The target is a MEDS domain-containing protein from Bacillaceae, and the sequence used here may be just one domain of it.

Target sequence: MDSLIVDLYHEYKKNNGGHICYLYNQEENYINNAVSFISAGIRNGDFIFLLENDRNLRLIQERLHKEFSTDQLSNLLVMNNYDFYYAQGNFHPHIVVSEFLKTLEPHLEKKTSISTWGLVEWREDKEIYEKLAEYEQIVDKSVNEKGILSVCVYPAGKTPGSFRKALHNCHNIVINDEEVMHLS

The starting design is a 63-residue minibinder: RRLSREEYQRRYDFYENQYNNLRRQYRIYKSNGGNPFIIRYIRRQLRRYRRRLYYLLAKIRRA

The site on the target combines a largely polar helical stretch from R58 to S74, strand residues including L77 and M79, and helical surfaces around D83 and from E99 to H107. The binder lays its first helix along target H65, T70 and S74, and its second helix over L77, M79 and D83, with a connecting loop near K102.

Every structure and ranking here reflects how a predictive model sees the interface, and none comes from an experiment. Each variant is made from the working design, the best so far, and compared with it. Mutations always refer to the binder.

## Variant 1: N17S, I38P

With N17S in the first helix and I38P in the second, the ranking barely moves. Serine hydrogen-bonds to target T70 instead of H65. Proline keeps isoleucine's contact with target T103 but gives up L77 and F84. Binder F14 gains contacts while R24 loses its salt bridge to target D71, so gains and losses may cancel. The starting design stays.

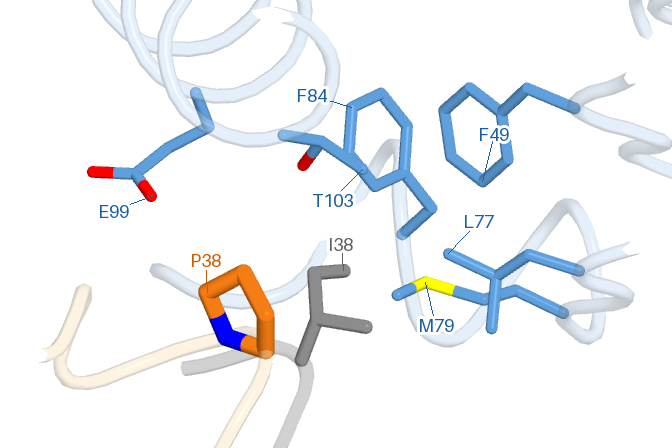
I38P near target L77, F84 and T103, with the old side chain gray, the new one orange and target residues blue. Dashes in these pictures mark polar contacts in a single prediction; the text counts only contacts that most of the models share.

## Variant 2: F37N, Y41H

Combining F37N and Y41H in the second helix ranks far lower. The original rings cover target M79 from both positions, with F37 also touching F84 and Y41 hydrogen-bonding to the N80 backbone. Asparagine reaches only target A87, histidine only D83, and the binder shifts. Shrinking both rings at once probably leaves this greasy patch poorly covered. Both mutations are dropped.

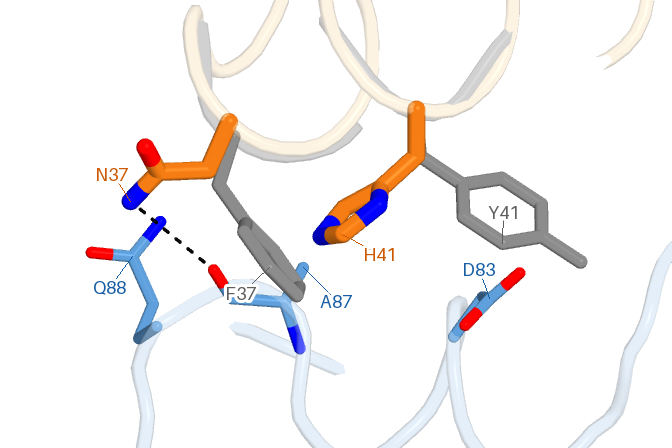
F37N and Y41H near target D83, A87 and Q88, with the old binder laid onto the new pose.

## Variant 3: N17M, I38V

The pair N17M and I38V ranks higher. Methionine lies against target H65 without asparagine's hydrogen bond, and the shorter valine keeps target L77 and T103 while releasing F84. Neither gains a partner, so the contacts do not explain the improvement. This becomes the working design.

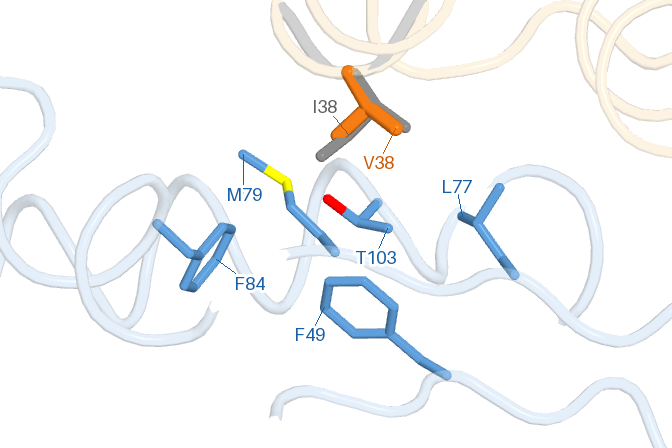
I38V among target L77, M79, F84 and T103.

## Variant 4: D13S, Q18Y, N35Y

Together, D13S, Q18Y and N35Y rank higher. In the first helix, S13 hydrogen-bonds to target H65, where aspartate had no steady partner. Y18 gives up glutamine's bond to H65 but bonds to the target's Q61 backbone and reaches L73. In the loop, Y35 trades bonds to target E99 and T103 for one to E105, resting against K102 and P106.

The pose shifts, and binder Y15 now hydrogen-bonds to target R58. Tyrosine offers both a broad ring and a polar tip, which plausibly suits these mixed surfaces, though no single mutation can take the credit. All three are carried forward.

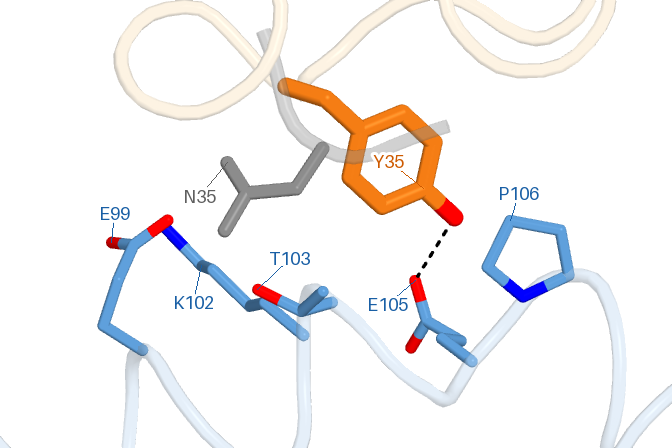
N35Y beside target E99, K102, T103, E105 and P106.

## Variant 5: S13T, Y18K

S13T with Y18K lowers the ranking. Threonine does not keep serine's hydrogen bond to target H65. Lysine only grazes target Q61 and H65, losing tyrosine's backbone bond and its contact with L73. A flexible, charged chain seems a poor substitute for the ring, although the loss at position 13 may matter too. The working design stands.

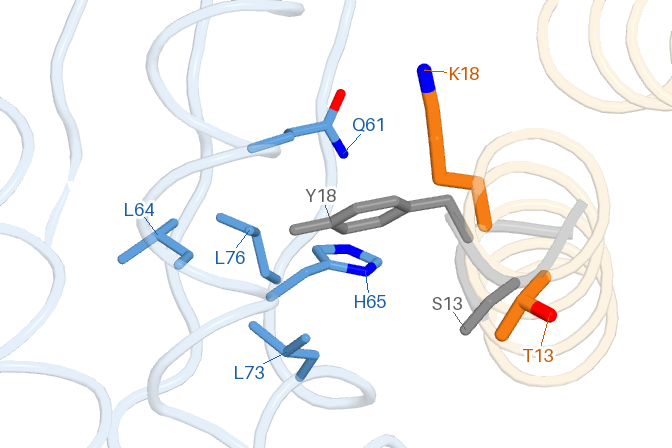
Y18K and S13T near target Q61, H65 and L73.

## Variant 6: F14H, Q25R, F37Y

A variant carrying F14H, Q25R and F37Y ranks far lower, and the model cannot place it reliably. In the working design, F14 spreads across target R58, Q61, E62 and H65, Q25 hydrogen-bonds to the target's S74 backbone, and F37 covers the M79 patch. With no trustworthy new contacts, blame cannot be assigned. None is kept.

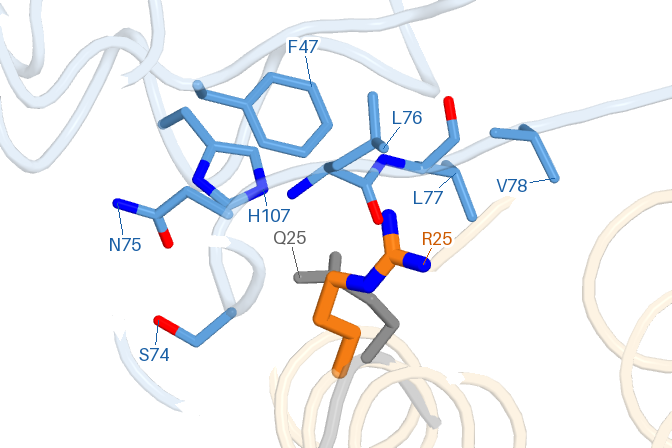
Q25R near target S74, L76 and L77, with the variant laid onto the earlier design's pose.

## Variant 7: N32K, F37G

Introducing N32K and F37G ranks lower. At the end of the first helix, lysine makes fuller contact with target P106 than asparagine did. Glycine gives up target M79, F84 and A87, though binder Y41 picks up the latter two. Distant bonds to target H65 and R58 also vanish. Glycine's tendency to loosen helices may contribute, and the variant is set aside.

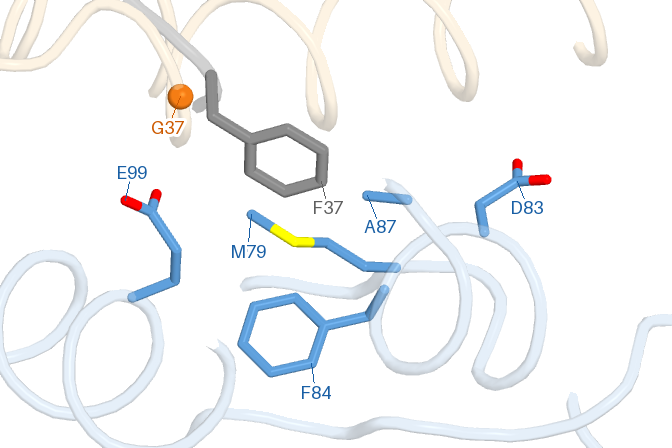
F37G near target M79, F84, A87 and E99.

## Variant 8: F14L, Y18F

The ranking falls far lower with F14L and Y18F. Leucine retains target E62 and H65 but not R58 or Q61. Phenylalanine, lacking tyrosine's hydroxyl, loses the bond to the target's Q61 backbone, along with the L73 contact. Neighboring binder residues S13 and Y15 lose their hydrogen bonds as well. Hydrophobic character alone appears insufficient here, and neither mutation is retained.

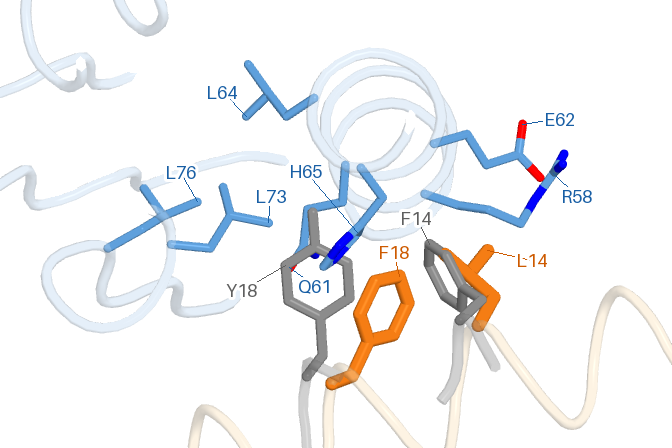
F14L and Y18F along target R58, Q61, E62, H65 and L73.

## Variant 9: M17Y, N21L, Y41Q

M17Y, N21L and Y41Q together rank about level with the working design. Y17 covers much of methionine's footprint and adds a hydrogen bond to target T70. L21 exchanges a bond to the target's L76 backbone for contact with L73. Q41 holds only target M79, while binder R44 reaches D83. The ring at 41 thus seems replaceable in this setting, but the working design is unchanged.

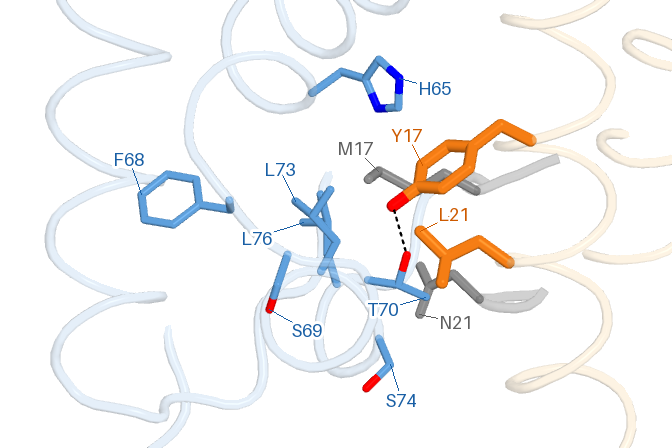
M17Y and N21L near target H65, T70, L73 and S74.

## Variant 10: F14L, Y35W

Pairing F14L with Y35W ranks far lower. Leucine now touches only target H65. Tryptophan finds no steady partner, forfeiting tyrosine's contacts with target K102, E105 and P106, so a larger ring need not cover more surface. Every replacement of F14 so far accompanies a steep drop, suggesting that its ring matters, though it never changes alone. Both mutations are discarded.

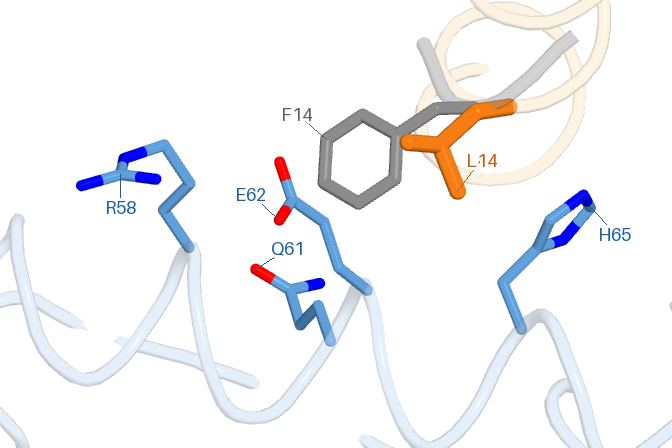
F14L beside target R58, Q61, E62 and H65.

## Variant 11: Y15F, Q25R, Y41R

The combination of Y15F, Q25R and Y41R ranks far lower, with no dependable placement on the target. Y15F removes the hydroxyl available to target R58, and the arginines replace residues that bond to the target backbone at S74 and N80. Q25R is shared with variant 6, hinting that a long, charged side chain fits badly beside target L77. The working design remains.

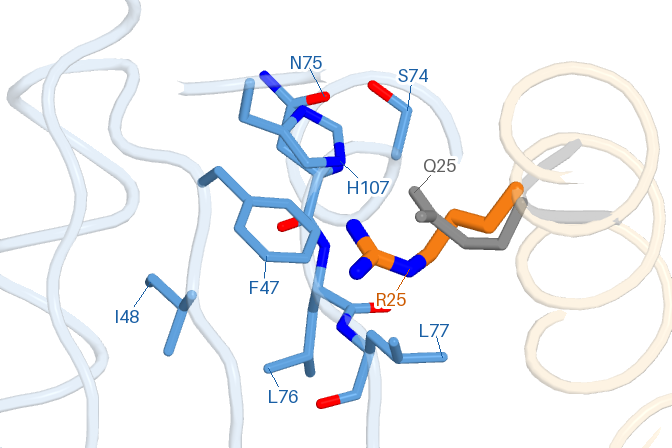
Q25R near target F47, S74 and L77, with the variant laid onto the earlier design's pose.

## Variant 12: Y29G, N32Q

Making Y29G and N32Q gives a far lower ranking. Late in the first helix, Y29 lies against target L77, T103 and P106 and hydrogen-bonds to H107 and the T103 backbone. Glycine keeps none of this. Position 32 merely goes from brushing target P106 to brushing K110, so the missing ring is the likelier cause. The variant is not kept.

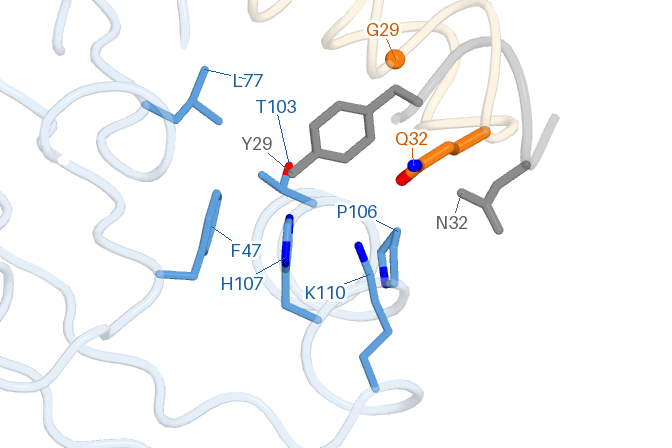
Y29G and N32Q near target L77, T103, P106, H107 and K110.

## Variant 13: M17T, N21V

With M17T and N21V, the design ranks higher. Threonine touches less of the target than methionine but hydrogen-bonds to H65 and stays against T70. Valine replaces the bond to the target's L76 backbone with contact to L73, keeping S74, and binder R24 gains a bond to S74. Compact, branched side chains may fit this stretch better than the bulkier pair in variant 9, although that variant also changed Y41. Both mutations join the working design.

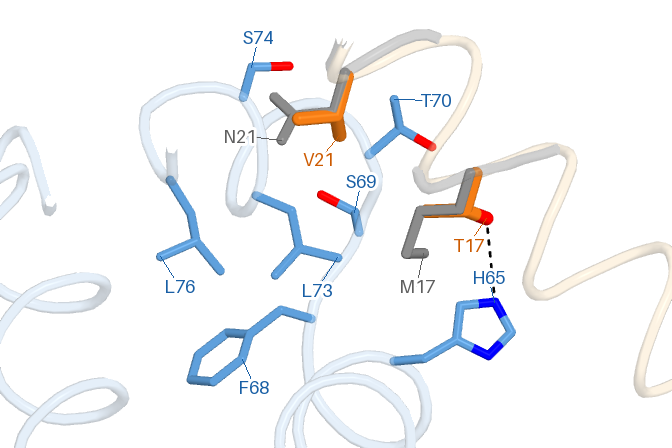
M17T and N21V near target H65, T70, L73 and S74.

## Variant 14: Q25V, Y29F

Q25V alongside Y29F ranks far lower. Valine still touches target L77 but cannot hydrogen-bond to the S74 backbone. Phenylalanine loses tyrosine's hydrogen bonds and lies against target F100 and T103. The binder shifts, and its T17 loses hold of target H65. These polar links may help keep the first helix in register. Neither mutation goes forward.

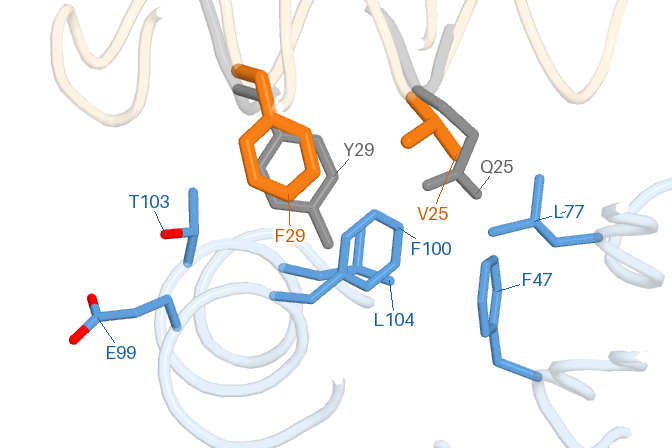
Y29F and Q25V near target L77, F100 and T103, with the old binder laid onto the new pose.

## Variant 15: R10F, N20A, Y29F

R10F, N20A and Y29F, all in the first helix, leave the ranking essentially unchanged. F10 reaches target H65 and K66, where arginine had no steady contact, and position 20 still only skims target T70. F29 loses the hydrogen bonds but keeps target L77, T103 and P106. The hydroxyl therefore looks dispensable here, which points toward Q25V in variant 14, unless F10 is compensating. The working design stays.

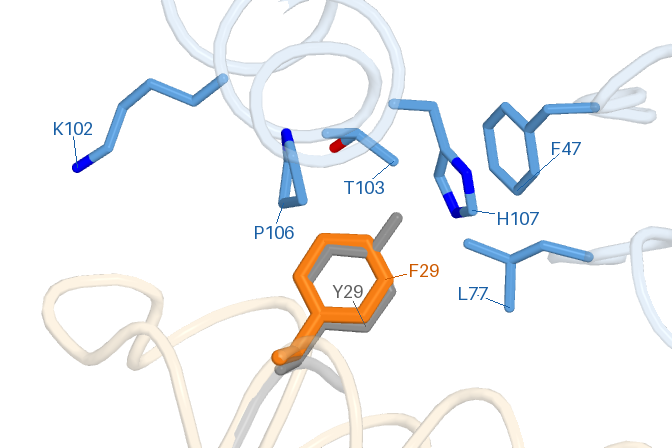
Y29F among target L77, T103, P106 and H107.

## Variant 16: Y35S, F37A

Swapping in Y35S and F37A yields a similar ranking. Serine leaves target K102, E105 and P106 and hydrogen-bonds to E99. Alanine makes only glancing contacts, while binder V38 takes up target F84. Neither ring appears essential when its neighbors can adjust, so the drops in variants 2 and 7 cannot simply be blamed on losing F37. The working design is retained.

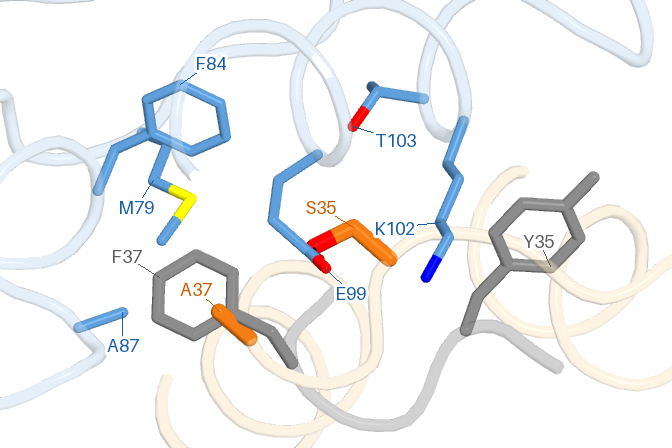
Y35S and F37A near target M79, F84, E99 and K102, with the old binder laid onto the new pose.

## The final design

The best design overall is variant 13, which carries D13S, N17T, Q18Y, N21V, N35Y and I38V relative to the start. It ranks far higher than the starting design, and its interface is predicted with confidence.

Final sequence: RRLSREEYQRRYSFYETYYNVLRRQYRIYKSNGGYPFVIRYIRRQLRRYRRRLYYLLAKIRRA

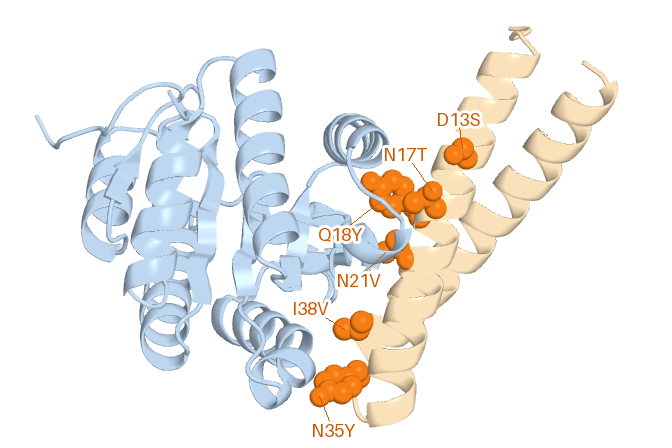
The whole final complex, with the target pale blue, the binder pale orange and side chains that differ from the start as orange spheres.

## What this target wants

The predictions favor a first helix that combines aromatic rings with well-placed hydrogen bonds, though each preference is inferred from mutations made in groups. Binder F14 lies across target Q61, E62 and H65, and Y18 bonds to the Q61 backbone while touching L73. Small hydroxyl side chains at binder 13 and 17 engage target H65, and a compact hydrophobic residue at 21 suits L73. Further along, the predictions favor glutamine at 25, bonded to the target's S74 backbone, and an aromatic ring at 29 against L77, T103 and P106.

The loop and second helix appear more forgiving. Binder Y35 meets target K102 and E105, while F37, V38 and Y41 cover M79, yet smaller residues at 35, 37 or 41 are tolerated in some combinations. Binder R24 and R44 add salt bridges to target D71 and D83.

The predictions argue against replacing F14, Y18 or Q25, putting glycine at 29 or 37, using tryptophan at 35, or exchanging both F37 and Y41 for smaller polar residues at once.